The binder covers a stretch of beta strands on the bacterial UPF0102 protein ENI92_00230, together with the loops and helix edges beside them. On this surface, valine and leucine side chains lie next to arginines, glutamates and a glutamine. The binder is a nanobody that reaches it with all three of its binding loops, CDR1, CDR2 and CDR3.

Target sequence: MEHRRPGGRPGGPPETEVKDPRRDIGKRGERLAERYLKRRGLRTVERNLRRRSGEIDLLMQDGEELVVVEVRTLTREGGIDASHRIPSGMRRHVARVARELLAGLDDPPPPVRFDVCIVLLEPKPRVTHIPDAFRVDKL

Starting nanobody: QVQLVESGGGLVQPGGSLRLSCAASRSTGTIFVMGWYRQAPGKERESVASHSIFGNIEYADSVKGRFTISRDNAKNTVYLQMNSLKPEDTAVYYCTTRALGGPDDSWGQGTQVTVSS

This is the structural model for those sequences.
């Protein structure tokens, strides 16, 4: 995976984040998914949780379950919607991050569920929630 | 089942500071979110600040830059440092906690904060 490592830049104008249109689309998708899930009774624990092993888009709770939510944002409906397929690498990535989070808790780990939300932005925002989209053995 | 012990409220002049604290009793289950709500007379209760066990912090827009929430996970304790207090910050401040299960969050009894000349 390629990532950017901009060099350090001391001084200059006020901290203005450089905007990336794809990052903004992803953040809008995440906010829409979060709002959708809140209306259905889930409650946010963490947004964009970063750990050494990776990142989780949304961490929420649903009753006694901790819910890891991966958000996939599409700008337009049309074309082939292959986003329902979960790559095997994503399962391993999310499992690794989840194990890291649970190891930091003192009490017996809560049950964990893995959901996917597909967010279509155009022609108007629509969220498809896929609860329990995949399983991770031996958390 | 979580018991909350709040402290730190009081009367202060505009521009002053107060520090609230809230200790949660040890209970079964993890406390994922701790935070503060407030309710002024005749107004609806509003969220002030929250702190997740994983480090996420949120503030109401009206208190950003003036209030700082911090959390000690080992002690199940949350703190609210309130600086540059204004008369509109006058309210009863409630500590809240959220764990798995149950229909409602746990709430403290509240502590009065009064900002007045």
């Amino acid at each position: 995976m390629e990532h950017r490592r901009p060099g350090g830049r001391p001084g200059g104008p006020p901290e203005t984040e450089v905007k990336d249109p794809r990052r903004d689309i992803g953040k809008r998708g995440e906010r829409l998914a979060e709002r959708y899930l809140k209306r259905r009774g889930l409650r946010t624990v963490e947004r964009n949780l970063r750990r050494r092993s990776g990142e989780i888009d949304l961490l929420m709770q649903d009753g006694e379950e901790l819910v890891v939510v991966e958000v996939r944002t599409l700008t337009r409906e049309g074309g082939i919607d292959a986003s329902h397929r979960i790559p095997s690498g994503m399962r391993r990535h999310v499992a690794r991050v989840a194990r890291e989070l649970l190891a930091g808790l003192d009490d017996p780990p809560p049950p964990v569920r893995f959901d996917v939300c597909i967010v279509l932005l155009e022609p108007k925002p629509r969220v498809t929630h896929i609860p329990d989209a995949f399983r991770v053995d031996k958390l | 089942q979580v018991q909350l012990v709040e402290s730190g409220g009081g009367l202060v002049q505009p521009g002053g500071s107060l520090r609230l604290s809230c200790a949660a009793s040890r209970s079964t289950g993890t406390i994922f979110v701790m935070g503060w709500y407030r309710q002024a007379p005749g107004k609806e209760r509003e969220s002030v600040a929250s702190h997740s066990i994983f480090g996420n912090i949120e503030y109401a827009d009206s208190v950003k830059g003036r209030f700082t929430i911090s959390r000690d996970n080992a002690k199940n304790t949350v703190y609210l440092q309130m600086n540059s207090l204004k008369p509109e910050d006058t309210a009863v401040y409630y500590c809240t906690t959220r764990a798995l299960g149950g229909p409602d969050d746990s709430w403290g009894q509240g502590t009065q904060v009064t900002v007045s000349s």

Residues are numbered sequentially along each chain, not by an antibody scheme. All structures and outcomes here come from computational prediction, not from an assay. Each variant makes its replacements in the working design, the best nanobody so far, and is compared with it.

## Variant 1: position 56

Here asparagine 56 to isoleucine, in CDR2, is examined. Predicted binding to the target is greatly diminished by it. Asn56 rests against the target's Glu46 and hydrogen-bonds to it through the backbone. The variant has no reliable placement on the target, so its contacts cannot be read. Isoleucine branches right beside the backbone, which may strain this loop. The working design stays.

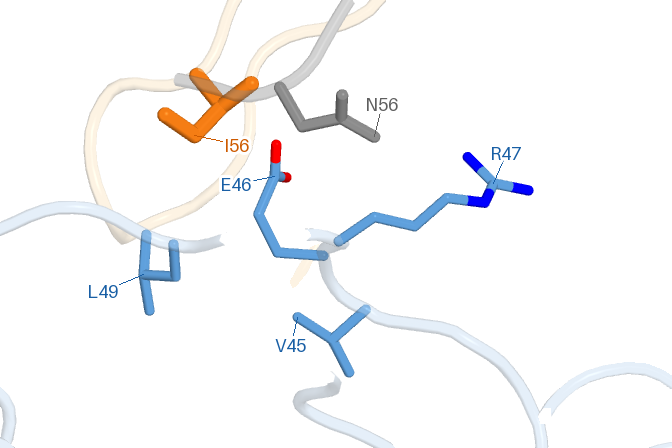
Asparagine 56 to isoleucine near the target's Val45, Glu46 and Arg47, with the old side chain gray, the new one orange and target residues blue. Throughout, dashed lines are the polar contacts of just the one model drawn; the text counts only contacts that most of the models share.

## Variant 2: positions 54 and 55

As far as predicted binding goes, phenylalanine 54 to glutamine with glycine 55 to tyrosine is highly detrimental. In CDR2, Phe54 lies on a hydrophobic patch of the target's Val45, Leu49, Leu59, Leu101 and Leu105, while Gly55 grazes its Glu46. No dependable complex emerges for the variant. A polar group on the patch or new bulk in the loop could be responsible, and neither is kept.

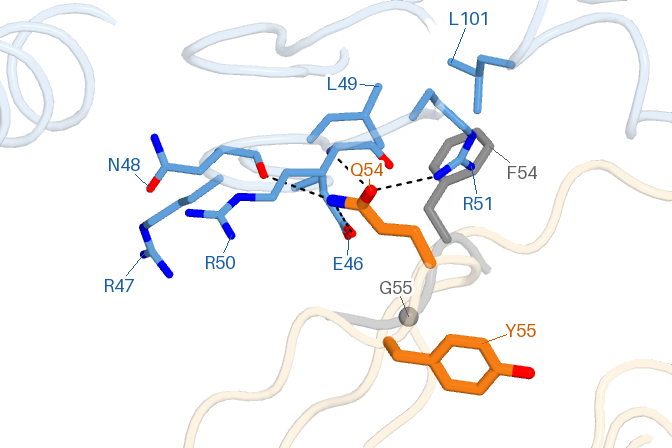
Phenylalanine 54 to glutamine and glycine 55 to tyrosine near the target's Glu46, Leu49, Arg51 and Leu101.

## Variant 3: positions 32, 54 and 101

The variant combining phenylalanine 32 to isoleucine, phenylalanine 54 to glycine and glycine 101 to leucine is expected to keep roughly the affinity of the working design. The nanobody shifts. Ile32, in CDR1, retains the target's Val45 but exchanges Leu66 and Leu105 for Gln61. Gly54 gives up the hydrophobic patch and makes backbone hydrogen bonds to the target's Glu46 and Arg51. Leu101, in CDR3, leans on the target's Glu64, replacing a backbone bond to Gly63. Gains may offset losses, and the working design stands.

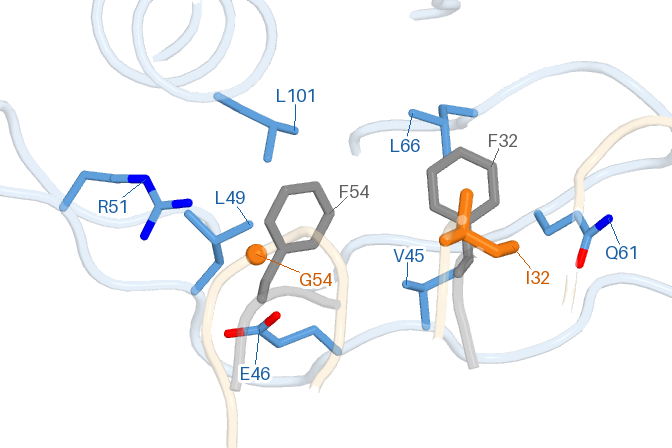
Phenylalanine 54 to glycine and phenylalanine 32 to isoleucine among the target's Val45, Glu46, Arg51 and Gln61.

## Variant 4: position 32

Here phenylalanine 32 to leucine is examined. Predicted binding is enhanced by it. The ring touches the target's Val45, Leu66 and Leu105, whereas the leucine sits against Gln61 and Leu66. The binder's Leu100 now reaches Leu66 too, although its Arg98 stops packing against Gln61. A smaller, still hydrophobic side chain may let CDR1 and CDR3 share this spot. This variant becomes the working design.

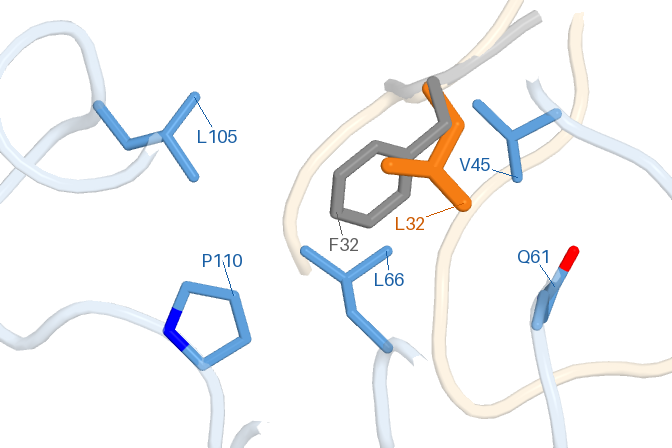
Phenylalanine 32 to leucine beside the target's Val45, Gln61, Leu66 and Leu105.

## Variant 5: position 52

For predicted binding, serine 52 to glycine is essentially neutral. The serine's hydrogen bond to the target's Glu46 disappears, but the backbone of the binder's Phe54 and Gly55 bonds to that glutamate instead, probably compensating. Phe54 also trades the target's Val45 for Leu49. The working design retains serine.

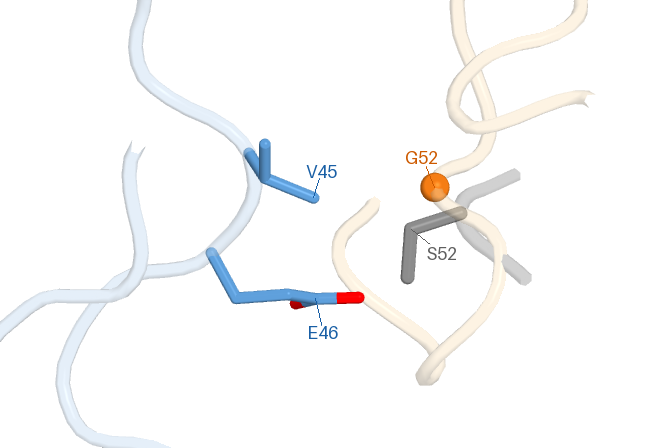
Serine 52 to glycine next to the target's Val45 and Glu46.

## Variant 6: position 98

The arginine 98 to threonine variant is predicted to lose much of its affinity. Arg98, in CDR3, lies against the target's Arg43 despite their like charges, and hydrogen-bonds to its Gln61 and the backbone of Thr44. Threonine still touches Arg43 but makes neither bond, and the binder's Leu32 and Leu100 lose packing as well. New backbone bonds from CDR3 apparently cannot make up for so short a side chain. Arginine stays.

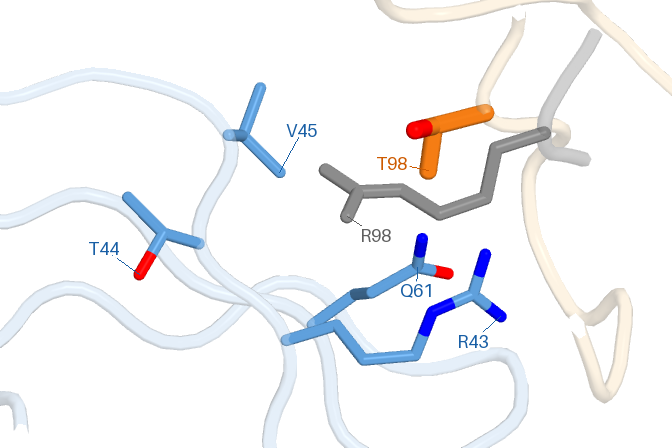
Arginine 98 to threonine facing the target's Arg43, Thr44 and Gln61.

## Variant 7: position 54

Here phenylalanine 54 to isoleucine is examined. Modelled binding is sharply diminished by it, and the replacement is dropped. The ring spans the target's Val45, Glu46, Leu59, Leu101 and Leu105, but the variant finds no trustworthy position. Hydrophobicity alone seems insufficient. Since glycine was tolerated in a combination, the trouble may be isoleucine's branched shape more than the missing ring.

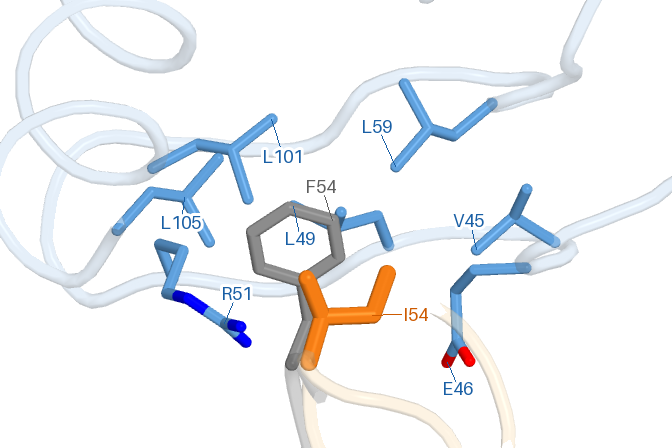
Phenylalanine 54 to isoleucine by the target's Val45, Leu59, Leu101 and Leu105.

## Variant 8: position 30

As far as computed binding goes, threonine 30 to isoleucine is detrimental. Thr30, in CDR1, only brushes the target's Pro110, while isoleucine packs against it. The contacts do not explain the decline, a reminder that added packing need not help. Threonine is retained.

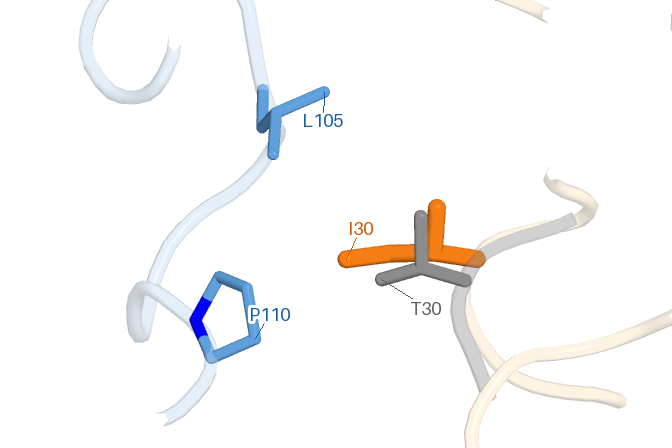
Threonine 30 to isoleucine near the target's Leu105 and Pro110.

## Variant 9: position 32

The leucine 32 to proline variant is expected to lose affinity. Proline keeps the contacts with the target's Gln61 and Leu66 and adds Val45. However, the nanobody moves, and its Arg98 and Ala99 lose their hydrogen bonds to Gln61. Proline's rigid backbone may disturb the fit of neighboring CDR3. Leucine remains.

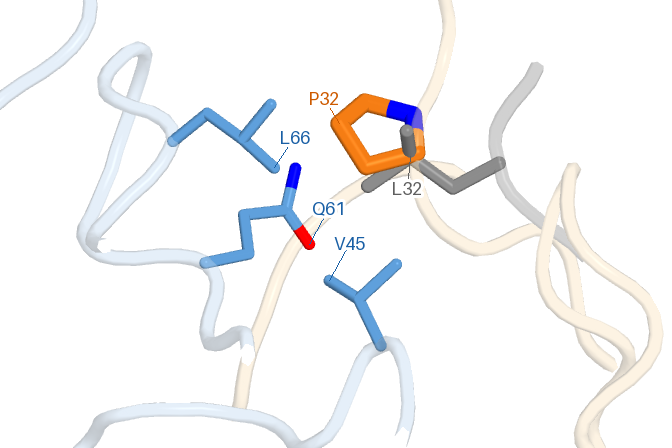
Leucine 32 to proline against the target's Val45, Gln61 and Leu66.

## Variant 10: positions 58, 98 and 99

Here glutamate 58 to aspartate, arginine 98 to phenylalanine and alanine 99 to leucine are examined together. Predicted binding is severely diminished by them. In the working design, Glu58 of CDR2 forms a salt bridge with the target's Arg47, while Arg98 and the Ala99 backbone hydrogen-bond to its Gln61. The variant's placement is too uncertain to show which change matters, and the set is discarded.

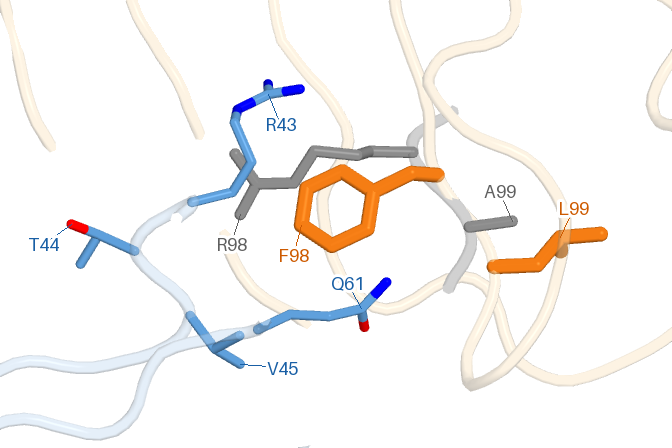
Arginine 98 to phenylalanine and alanine 99 to leucine near the target's Arg43, Thr44 and Gln61.

## Variant 11: positions 54, 98 and 102

For modelled binding, the combination of phenylalanine 54 to serine, arginine 98 to serine and glycine 102 to leucine is detrimental. Ser54 hydrogen-bonds to the target's Glu46 and touches Leu49 but leaves most of the hydrophobic patch uncovered. Ser98 scarcely reaches the target's Arg43, to which Leu102 adds a backbone bond. Lost packing plausibly outweighs the new bonds, though no single replacement can be blamed. None is kept.

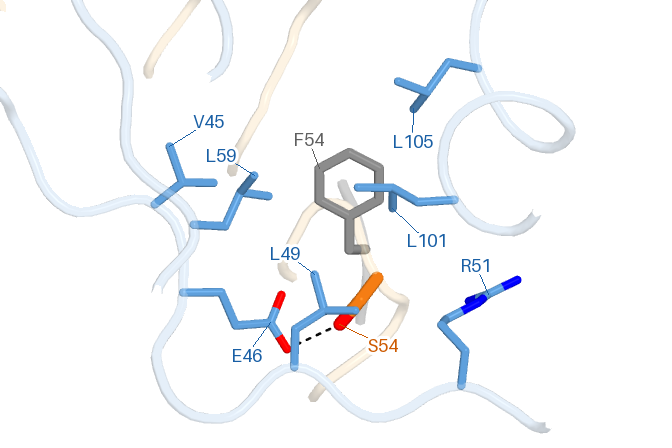
Phenylalanine 54 to serine among the target's Glu46, Leu49, Arg51 and Leu101.

## Variant 12: positions 98 and 102

The variant with arginine 98 to leucine and glycine 102 to phenylalanine is predicted to gain affinity. Leu98 forfeits arginine's hydrogen bonds but packs against the target's Arg43 and Gln61, without bringing like charges together. Gly102 has no lasting contact, whereas Phe102 bonds to Gln61 through its backbone. The binder's Val33 also meets the target's Val45. Relieving repulsion while keeping the space filled may help, but the two effects cannot be separated. Both replacements enter the working design.

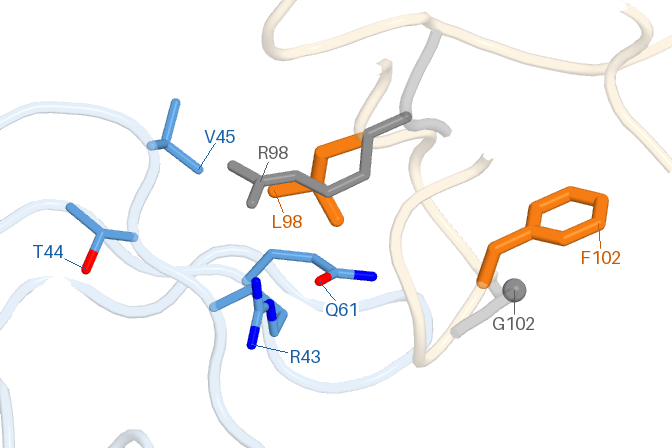
Arginine 98 to leucine and glycine 102 to phenylalanine beside the target's Arg43, Val45 and Gln61.

## Variant 13: positions 58 and 98

Here glutamate 58 to tryptophan with leucine 98 to phenylalanine is examined. Computed binding is greatly diminished by the pair, and no credible complex results. Tryptophan cannot form the salt bridge with the target's Arg47, and phenylalanine may be too bulky where leucine meets Arg43 and Gln61. Either could be the cause, and the working design is unchanged.

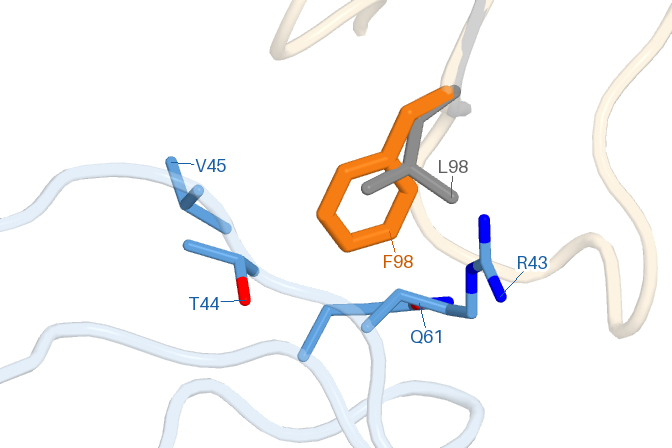
Leucine 98 to phenylalanine near the target's Arg43 and Gln61, with the variant laid onto the earlier design's pose.

## Variant 14: position 54

As far as predicted binding goes, phenylalanine 54 to glutamate is strongly detrimental. The glutamate forms a salt bridge with the target's Arg51 and touches Leu49 and Leu101, but abandons Val45, Leu59 and Leu105. The binder's Leu32 and Ile53 lose packing too. A charge beside leucines and the target's own Glu46 probably costs more than the bridge returns. Phenylalanine stays.

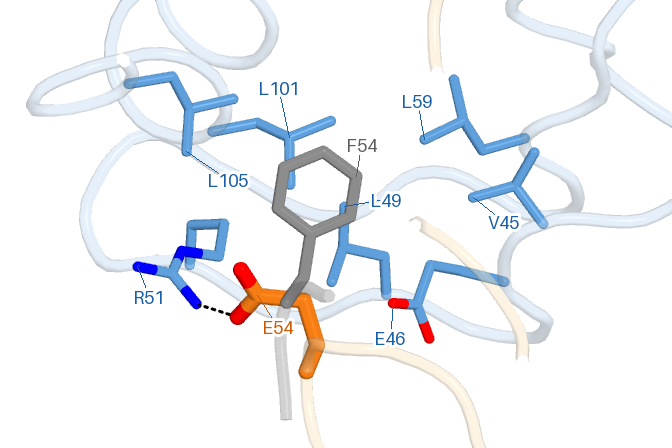
Phenylalanine 54 to glutamate among the target's Glu46, Leu49, Arg51 and Leu101.

## Variant 15: positions 58 and 98

The variant with glutamate 58 to aspartate and leucine 98 to phenylalanine is expected to lose a great deal of affinity. Asp58 preserves the salt bridge with the target's Arg47, while Phe98 keeps Arg43 but swaps Gln61 for Val45. Every variant with Phe98 so far fares badly, which casts suspicion on the ring, yet each also alters position 58. Neither replacement is adopted.

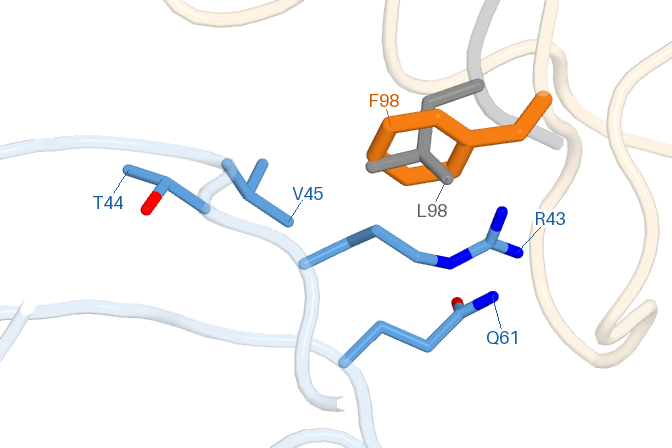
Leucine 98 to phenylalanine facing the target's Arg43, Val45 and Gln61.

## Variant 16: positions 33, 56 and 99

Here valine 33 to isoleucine, asparagine 56 to leucine and alanine 99 to leucine are examined together. Predicted binding is enhanced by them. Ile33 gives up valine's contact with the target's Val45 and only skims Arg43 and Thr44. Leu56 regains a backbone bond to the target's Glu46 and extends its packing to Arg47, perhaps because leucine branches farther from the backbone than isoleucine. Leu99 turns a faint contact with the target's Gln61 into a backbone bond.

Elsewhere, the binder's Thr30 bonds to the target's Asp107 and its Ser52 to the Val45 backbone, while Leu32, Ile53 and Phe54 each lose some contact. The gain belongs to the set, which is carried forward whole.

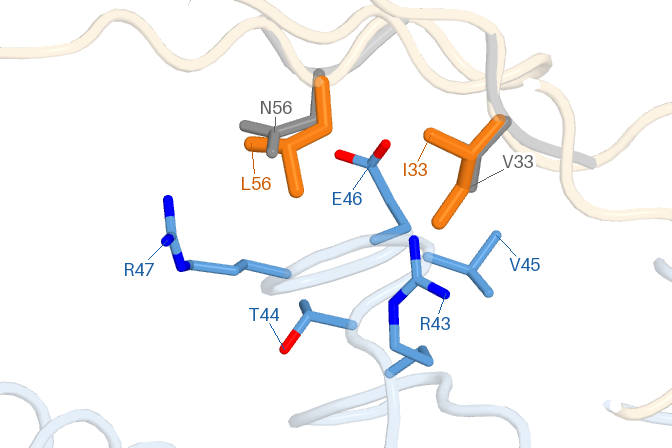
Asparagine 56 to leucine and valine 33 to isoleucine along the target's Arg43 to Arg47, with the old binder laid onto the new pose.

## Variant 17: positions 29, 30 and 56

For expected binding, the combination of glycine 29 to serine, threonine 30 to isoleucine and leucine 56 to asparagine is detrimental. The nanobody shifts, and Ser29 loses glycine's slight touch on the target's Asp107. Ile30 exchanges hydrogen bonds to Asp107 for packing on Pro110. Asn56 still rests on the target's Glu46, but without the backbone bond or the contact with Arg47. Isoleucine 30 was unfavorable alone and may contribute again. The working design stands.

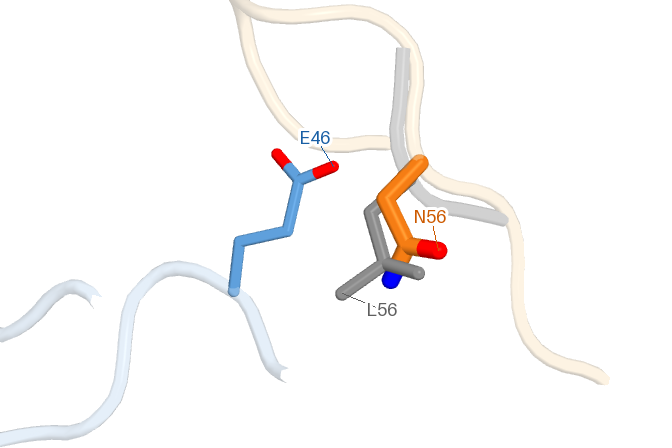
Leucine 56 to asparagine beside the target's Glu46, with the old binder laid onto the new pose.

## The design and its target

The best design overall is variant 16, predicted to bind far better than the starting nanobody, with a confidently modelled interface. It carries the replacements Leu32, Ile33, Leu56, Leu98, Leu99 and Phe102.

Final nanobody: QVQLVESGGGLVQPGGSLRLSCAASRSTGTILIMGWYRQAPGKERESVASHSIFGLIEYADSVKGRFTISRDNAKNTVYLQMNSLKPEDTAVYYCTTLLLGFPDDSWGQGTQVTVSS

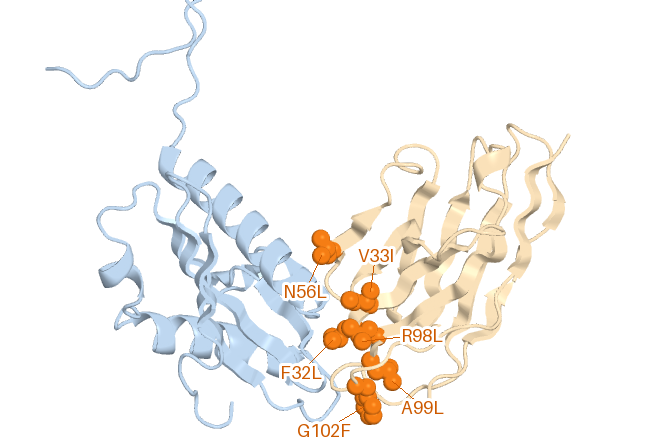
The whole final complex, with the target pale blue, the binder pale orange and side chains that differ from the start as orange spheres.

In CDR2, the predictions favor phenylalanine at position 54, spread over the target's Val45, Leu49, Leu59, Leu101 and Leu105. Beside it, the binder's Ser52, Leu56 and Glu58 engage the target's Val45, Glu46 and Arg47, although the serine appears dispensable. In CDR1, they favor a medium hydrophobic side chain, leucine, at 32 and threonine at 30, within reach of the target's Asp107.

In CDR3, they favor leucine at 98 against the target's Arg43, tested only alongside Phe102. The backbone of binder residues 99, 101 and 102 holds the target's Gln61, Leu100 covers its Leu66 and Pro110, and Asp105 pairs with its Arg43.

The predictions argue against isoleucine at binder positions 30, 54 and 56, proline at 32, glutamate at 54 and threonine at 98. Less certainly, they disfavor neutral polar side chains at 54, serine or phenylalanine at 98 and changes to Glu58. Overall, they favor hydrophobic side chains shaped to fit each site, with the loop backbones left free to hydrogen-bond to the target's Glu46 and Gln61.